# A nanobody against the helices of FAM136A

The target, protein FAM136A-like isoform X1 from Myxine glutinosa (possibly one domain of it): MANAVEMQEKVNNAVNEMLETLDKEHIRKMQARMFRCSAECCDGNKGSTQSVRQCIERCNAPLTQGHALFTAELQRFQERLQRCAIQCSDKAQDAHDLGSSKAETQTRLESCVTSCGKEHLELLPGITRRLQEAFANVPH

The starting nanobody: EVQLVESGGGLVQAGGSLRLSCAASGSILAVLAMGWYRQAPGKQRVVVASILIFGGISYSNSVKGRFTISRDNAKNTVYLQMNSLKPEDTAVYYCWLEDNKKEDYWGQGTQVTVSS

A model of the two together, with the target as the first chain:
């Protein structure tokens, strides 16, 4: 049976797999375009140092937007998981206060936390799809 | 009866690196969060980095990009890799843990001194 530690690792691995997917499908291509765009800023820009810097910043904007979208989605996912785990802790404390044994309380807490992980793992494919669509819509 | 055992502090030159570790032991059913706080002389203890039960990470703005927190879930151990250290990072660093009962536990602290 998976315990809470094993579920924590499964969640971490699933998030890393999502990142790998987005990297292979979008981020690497965006980064390559950013580098080529930036090179043109340096080669073709006769303006001030500030003008070249601003040109490069514009080239970076799509990747910056993509990173912000991913970070926001990941933060929301982790906050939901943490709230779920806190609720498990509250239930375990209530059971203890009502006289449940330490062993029974531990079993309930482990099961509840494991269920939090399982339920949220099921959300990751949808989150991945939303991010894939968002990256596809980021201007070149 | 929860005990936090810290290691890795010391004296280092500016630009250098240190790796702190902290292992939790005792009767812990689940660790909701672990992390690091620091306290410079005459200042309040402030958060440096934290990592949540399912891996959510938060850093203070002053250490982003230089420090990396990680966690070994099986060992209930948290690490802080501190790179590009600055004199203003000089402080006593405290390991922190929140258990399944929402009780906070603190290590004894380890001194980090960054010389110019």
């Amino acid at each position: 049976m998976a315990n809470a530690v094993e579920m924590q690792e499964k969640v971490n691995n699933a998030v890393n797999e999502m990142l790998e997917t987005l990297d292979k499908e979008h981020i690497r291509k965006m980064q390559a375009r950013m580098f080529r765009c930036s090179a043109e800023c340096c080669d073709g820009n006769k303006g001030s140092t500030q003008s070249v810097r601003q040109c490069i910043e514009r080239c970076n904007a799509p990747l910056t937007q993509g990173h912000a979208l991913f970070t926001a989605e990941l933060q929301r996912f982790q906050e939901r998981l943490q709230r779920c785990a806190i609720q498990c802790s509250d239930k375990a404390q209530d059971a203890h206060d009502l006289g449940s044994s330490k062993a029974e309380t531990q079993t309930r807490l482990e099961s509840c936390v494991t269920s939090c992980g399982k339920e949220h793992l099921e959300l990751l494919p949808g989150i991945t799809r939303r991010l894939q669509e968002a990256f596809a819509n980021v201007p070149h | 009866e929860v005990q936090l055992v810290e290691s890795g502090g010391g004296l280092v030159q500016a630009g250098g690196s240190l790796r702190l570790s902290c292992a939790a032991s005792g009767s812990i059913l689940a660790v909701l969060a672990m992390g690091w706080y620091r306290q410079a002389p005459g200042k309040q203890r402030v958060v440096v980095a934290s990592i949540l039960i399912f891996g959510g990470i938060s850093y203070s703005n002053s250490v982003k990009g230089r420090f990396t927190i990680s966690r070994d879930n099986a060992k209930n151990t948290v690490y802080l890799q501190m790179n590009s250290l600055k004199p203003e990072d000089t402080a006593v660093y405290y390991c922190w843990l929140e258990d399944n009962k929402k009780e906070d536990y603190w290590g004894q602290g380890t001194q980090v001194t960054v010389s110019s």

Numbering runs sequentially along each chain, not by an antibody scheme. The site was helical. The binder's CDR1 lay against target Gln106, Leu109 and Ala85, and its CDR3 reached Ser89 and Asp90. In CDR2, Phe54 occupied a largely nonpolar pocket of target Met7, Gln8, Val11, Leu81, Val113 and Gly117.

All structures and binding effects here were computed rather than measured, and could be mistaken. Each round edited the baseline, the best design up to then. Edited residues always belong to the binder, and the partners they touched to the target.

## The loops around target Leu109

Round 1 changed Leu29 to Ile and Gly55 to Asp. Leu29 had packed on Gln106 and Leu109, while Gly55 grazed Asn12 and Gln78. With these edits, affinity was predicted to fall. No reliable pose emerged, perhaps because isoleucine branches nearer the backbone, or because the loop needed glycine's flexibility.

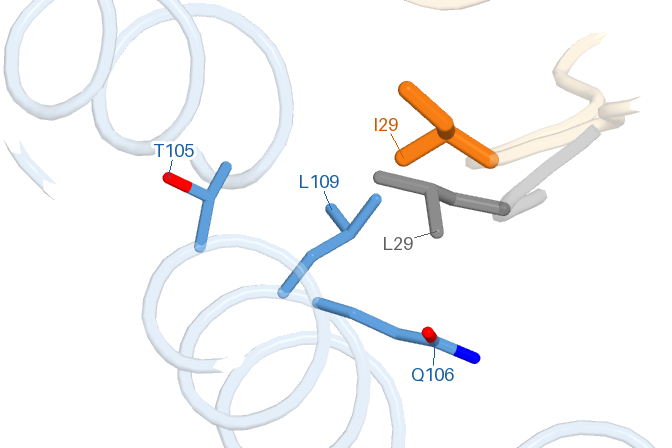
Leu29 to Ile, laid onto the earlier pose near Thr105, Gln106 and Leu109, with the old side chain gray, the new one orange and target residues blue. In every panel, a dashed line is a polar contact in that particular model; only those that persist from model to model count as bonds in the text.

Round 2 combined Leu29 to Ile, Gly55 to Tyr, Asn100 to Lys and Lys101 to Ser. Asn100 had made a backbone hydrogen bond with Ser89 and packed on Leu109; Lys101 only brushed Gln93. The computed verdict was detrimental. Placement was again uncertain. Both rounds had altered positions 29 and 55, making them suspects without separating them.

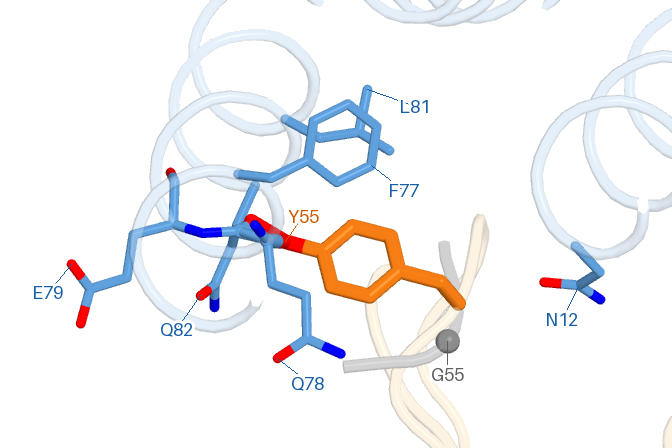
Gly55 to Tyr, near target Asn12, Gln78 and Gln82.

Round 3 changed Ala30 to Phe and Asp99 to Glu. Ala30 had scarcely reached Leu109, and Asp99 had no steady partner. The predicted outcome was a large gain of affinity, and this became the baseline. Phe30 packed on Leu109 and Val113, while Glu99 grazed Ser89. Binder Leu32 and Lys101 gained packing on target Ile86, but Asn100 lost its hydrogen bond and packing, and binder Lys102 its salt bridge to Asp90. Covering more nonpolar surface probably outweighed those losses, though neither edit was tested alone.

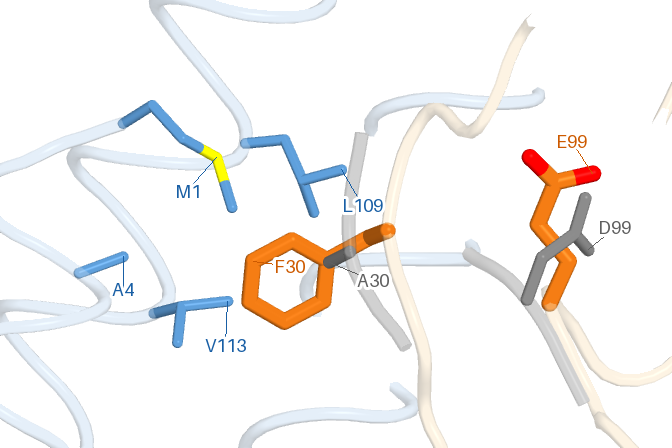
Ala30 to Phe and Asp99 to Glu, with target Leu109 and Val113.

Round 4 tried Phe30 to Val, Ile53 to Leu, Lys101 to Asn and Lys102 to Gly. Phe30 had covered Leu109 and Val113, and Ile53 had packed on Gln8 and made a backbone hydrogen bond with it. The lysines had met Ile86 and, faintly, Gln93. Should the binder carry these edits, the prediction ran, its affinity would drop sharply. With no dependable pose, the contacts could not explain why.

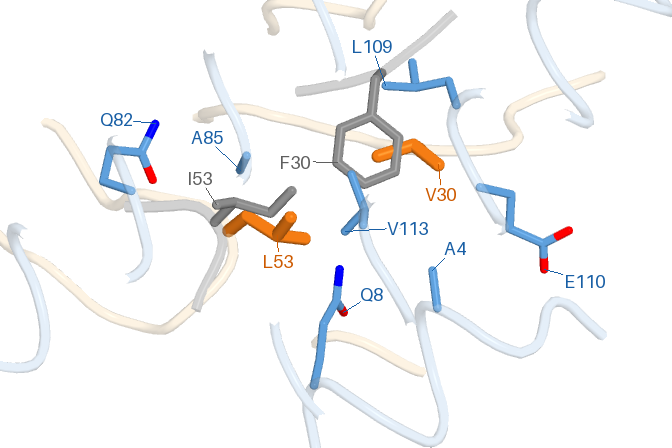
Ile53 to Leu and Phe30 to Val, near target Gln8, Ala85, Leu109 and Val113.

Round 5 changed Leu29 to Ala and Leu52 to Ala. The first leucine had rested on Gln106 and Leu109, the second on Gln82. The variant was computed to be much weaker. It found no convincing placement, plausibly because two methyl groups buried far less surface than two leucines.

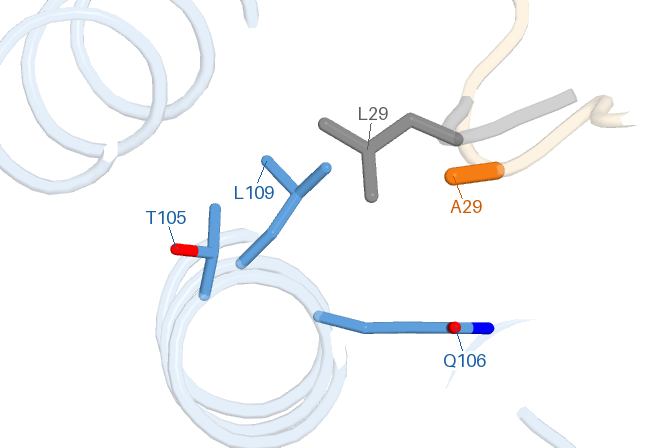
Leu29 to Ala, laid onto the earlier pose beside target Thr105, Gln106 and Leu109.

Round 6 made Leu29 to Phe, Phe30 to Val, Glu103 to Gly and Asp104 to Gly. Positions 29 and 30 had shared Leu109, while neither acidic residue had a steady contact. The prediction was a gain of affinity, and all four edits entered the baseline. Phe29 packed on Ala92 and Leu109 and made a backbone hydrogen bond with Gln106. Val30 kept only Leu109, and the glycines stayed clear of the target. The ring at 29 may have more than repaid the one removed from 30, although the CDR3 edits could have helped indirectly. Val30, also present in round 4, was evidently tolerable in this company.

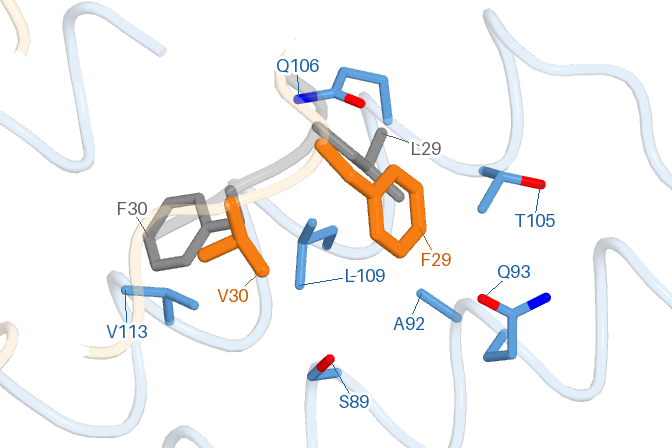
Leu29 to Phe and Phe30 to Val, with target Ala92, Gln106, Leu109 and Val113.

## Around target Gln82 and Ala85

Round 7 combined Phe29 to Ser, Leu32 to Tyr, Gly55 to Tyr and Glu99 to Asn. Beyond Phe29's contacts, Leu32 had packed on Ala85, Ile86 and Ser89, with a backbone hydrogen bond to Gln82. The other two had barely met the target. With these edits, affinity was expected to fall steeply. No trustworthy pose remained. Serine could not replace a ring's packing, and the tyrosines may have crowded the helices.

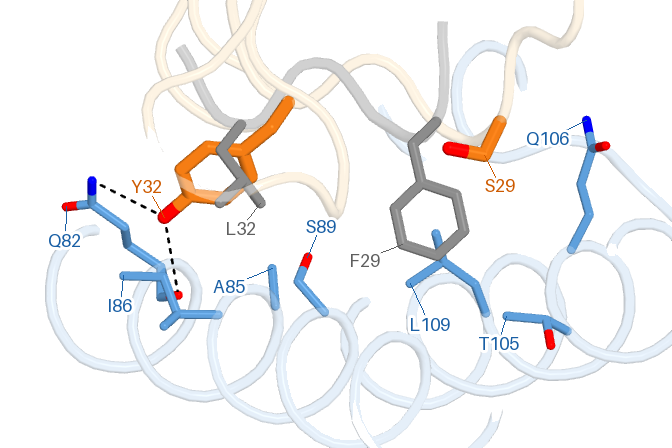
Leu32 to Tyr and Phe29 to Ser, near target Ala85, Ile86, Gln106 and Leu109.

Round 8 rewrote CDR2 with Leu52 to His, Phe54 to Leu, Gly55 to Tyr and Gly56 to Ser. Leu52 had leaned on Gln82, Phe54 had filled its pocket, and both Phe54 and Gly56 had backbone hydrogen bonds with Gln78. The modelled verdict was strongly detrimental. The binder could not be placed reliably. Leucine probably underfilled the pocket, and glycine permits backbone angles that other residues resist.

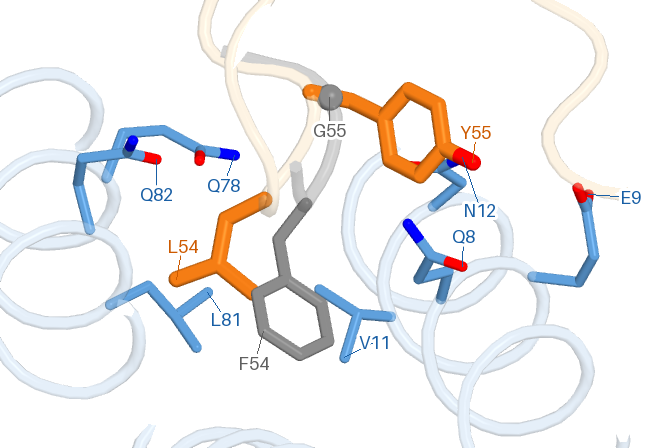
Phe54 to Leu and Gly55 to Tyr, laid onto the earlier pose near target Gln8, Val11, Gln78 and Leu81.

Round 9 tried Ser27 to Tyr, Phe29 to Leu, Leu32 to Asn and Ile53 to Leu. Ser27 had hydrogen-bonded to target Lys102, and the others had packed on residues including Leu109, Ala85 and Gln8. The predicted outcome was a large loss. The pose was unresolved. Leu29 had served in earlier baselines, so suspicion fell more on the other edits, including a polar amide at the nonpolar contact of position 32.

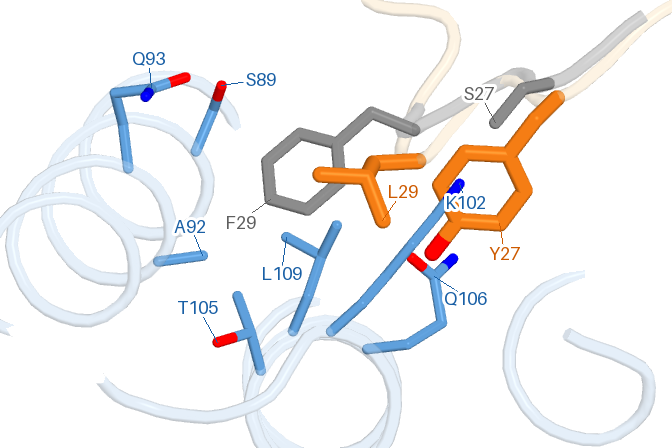
Phe29 to Leu and Ser27 to Tyr, laid onto the earlier pose near target Ala92, Lys102 and Leu109.

Round 10 changed Leu32 to Gln and Gly56 to Thr. Leu32 had covered Ala85, Ile86 and Ser89, and Gly56 had bonded to Gln78. Carrying this pair, the binder was predicted to bind far more weakly. No clear pose formed. Burying glutamine's amide may have been costly, or branched threonine may have strained the loop.

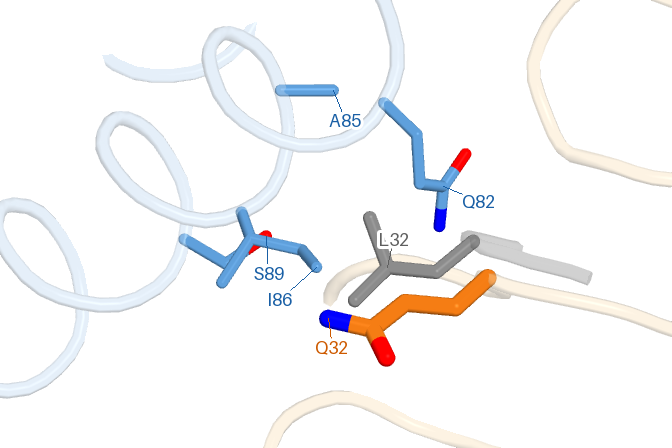
Leu32 to Gln, with target Gln82, Ala85, Ile86 and Ser89.

Round 11 made Phe29 to Leu, Leu32 to Ser, Gly56 to Gln and Asn100 to Leu. The first three held the contacts already described, while Asn100 by now only skimmed Ser89 and Gln93. The computed effect was severely detrimental. Placement was again doubtful. As in round 10, a polar residue at 32 accompanied the loss of Gly56, so their effects could not be separated.

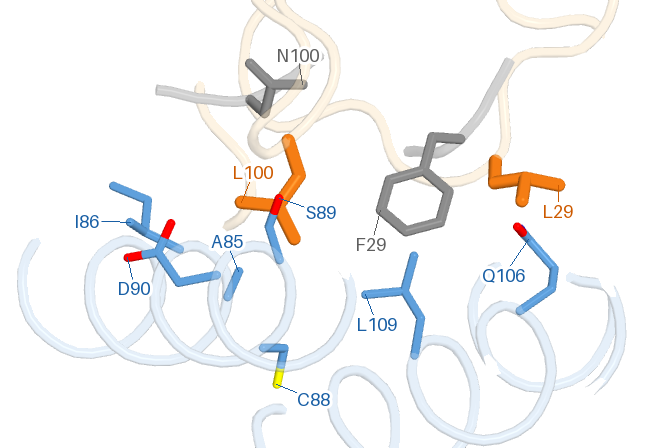
Phe29 to Leu and Asn100 to Leu, laid onto the earlier pose near target Ser89, Asp90 and Leu109.

## CDR2 and the surface around target Gln8

Round 12 changed Leu52 to Tyr and Ile53 to Thr. Leu52 had packed on Gln82, and Ile53 on Gln8 and Ala85. The prediction was a heavy loss of affinity. No credible pose resulted. Threonine kept isoleucine's branching but offered less nonpolar surface, and tyrosine may have been too bulky.

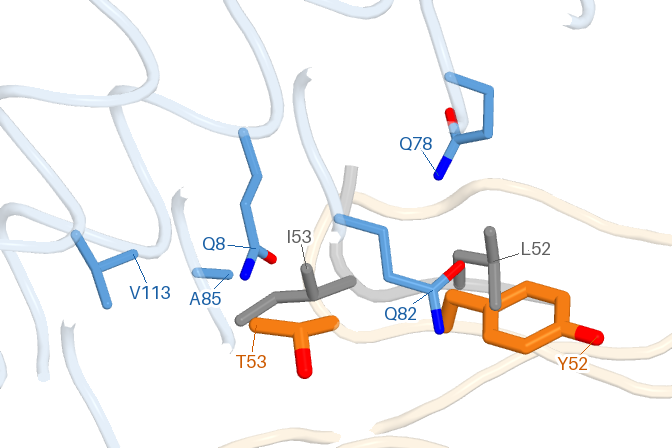
Ile53 to Thr and Leu52 to Tyr, near target Gln8, Gln82 and Ala85.

Round 13 combined Phe29 to Gly, Leu52 to Ile, Ile53 to Val and Glu99 to Tyr. These residues had touched, respectively, the Leu109 patch, Gln82, Gln8 with Ala85, and faintly Ser89. With these edits, affinity was expected to plunge. Gly29 had no steady contact, Ile52 and Tyr99 only grazed their partners, and Val53 still packed but lacked the bond to Gln8. The backbone hydrogen bonds to Gln82 and Gln78 also vanished, suggesting a looser fit. New contacts from binder Val30 to Glu110, Phe54 to Ala85 and Asn100 to Gln93 apparently could not compensate.

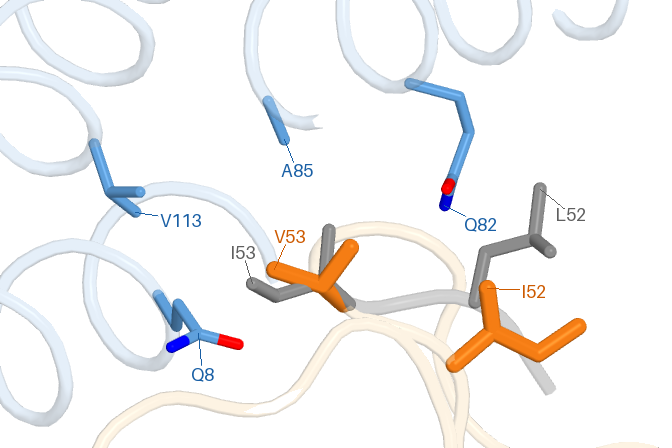
Ile53 to Val and Leu52 to Ile, near target Gln8, Gln82 and Ala85.

Round 14 changed Ser27 to Asn and Phe54 to Asn. Ser27 had bonded to target Lys102, and Phe54 had sat in the pocket. The modelled verdict was very unfavorable. The binder adopted a different pose, with Asn27 hydrogen-bonded to Asn12, and Asn54 to Ser89 and Asp90. Losing the ring had probably removed an anchor for the original orientation.

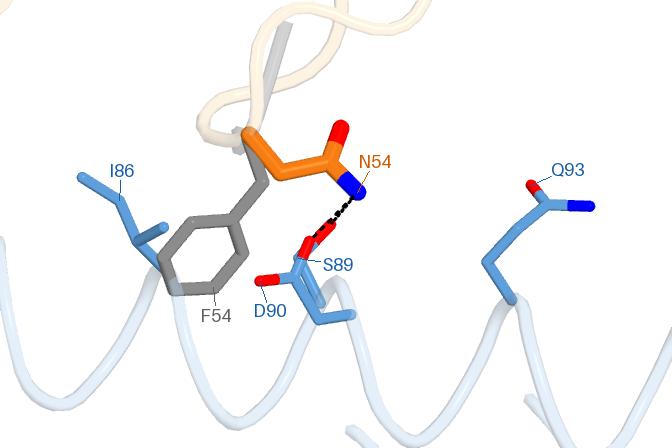
Phe54 to Asn near target Ser89 and Asp90, with the old binder laid onto the new pose.

Round 15 changed Phe29 to Met and Phe54 to Leu, replacing the rings on Leu109 and in the pocket. The predicted outcome was a large loss of affinity. No pose was well supported. Both replacements were hydrophobic, so size and shape seemed to matter too.

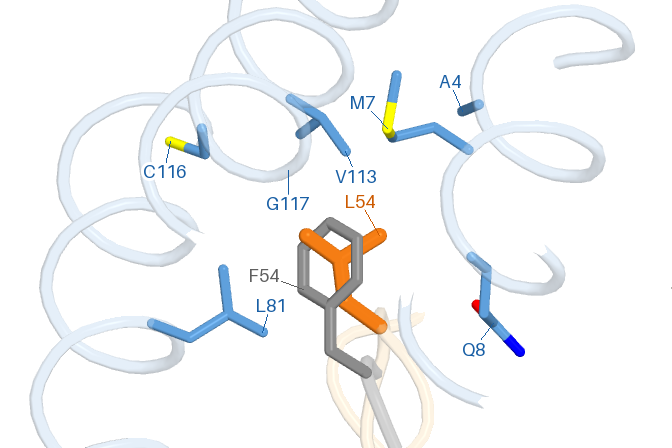
Phe54 to Leu, among target Met7, Gln8, Leu81 and Val113.

Round 16 tried Val31 to Pro, Ile53 to Leu, Asn100 to Gln and Gly103 to Arg. Ile53 had packed on Gln8 and Ala85, Asn100 had skimmed Ser89 and Gln93, and the others had no steady partner. Should the binder carry these edits, its computed affinity would fall a long way. Leu53 kept the backbone bond to Gln8 but packed on Val113 instead, and binder Phe54 lost its bond to Gln78. Gln100 gained packing and a hydrogen bond on Gln93, while Pro31 and Arg103 made no steady contact. CDR2 may have been displaced, or proline may have distorted CDR1.

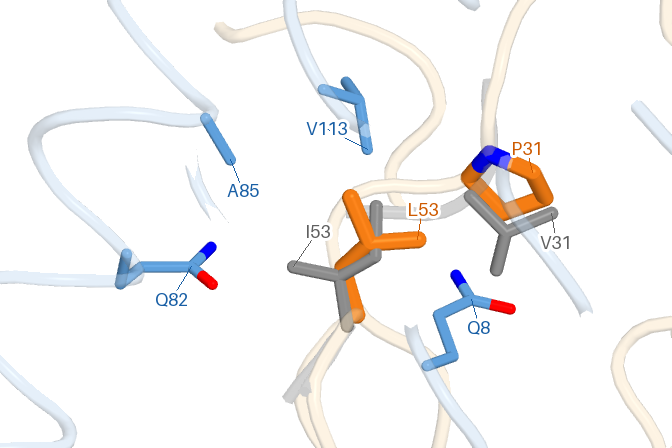
Ile53 to Leu and Val31 to Pro, with target Gln8, Gln82, Ala85 and Val113.

## What the target wanted

The best design came from round 6 and was predicted to bind far better than the start, with a confidently modelled interface. It differed by Leu29 to Phe, Ala30 to Val, Asp99 to Glu, Glu103 to Gly and Asp104 to Gly.

Its sequence: EVQLVESGGGLVQAGGSLRLSCAASGSIFVVLAMGWYRQAPGKQRVVVASILIFGGISYSNSVKGRFTISRDNAKNTVYLQMNSLKPEDTAVYYCWLEENKKGGYWGQGTQVTVSS

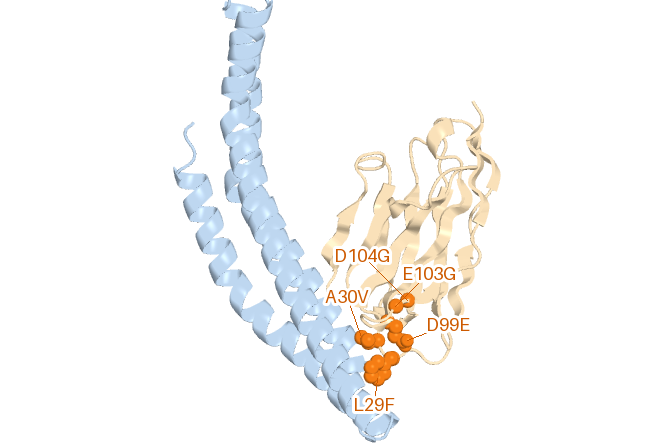
The whole final complex, target pale blue and binder pale orange, with side chains that differ from the start as orange spheres.

The predictions favored nonpolar packing on two patches: binder Phe54 in the pocket around target Met7, Val11 and Leu81, and an aromatic ring at 29 with a hydrophobic neighbor at 30 over target Leu109. Between them, they favored Leu32 on Ala85 and Ile86, Leu52 on Gln82, and Ile53 on Gln8 and Ala85. Glycines at 55 and 56 accompanied an intact set of backbone hydrogen bonds to the target's glutamines. At the edges, binder Ser27 bonded to target Lys102 and framework Asn73 to Gln8, while the initial CDR3 salt bridge appeared dispensable.

Because edits came in groups, these preferences remained inferences. The predictions argued against shrinking the ring at 54, putting small residues at 29 or polar ones at 32, and reshaping CDR2, even with swaps as mild as isoleucine to leucine.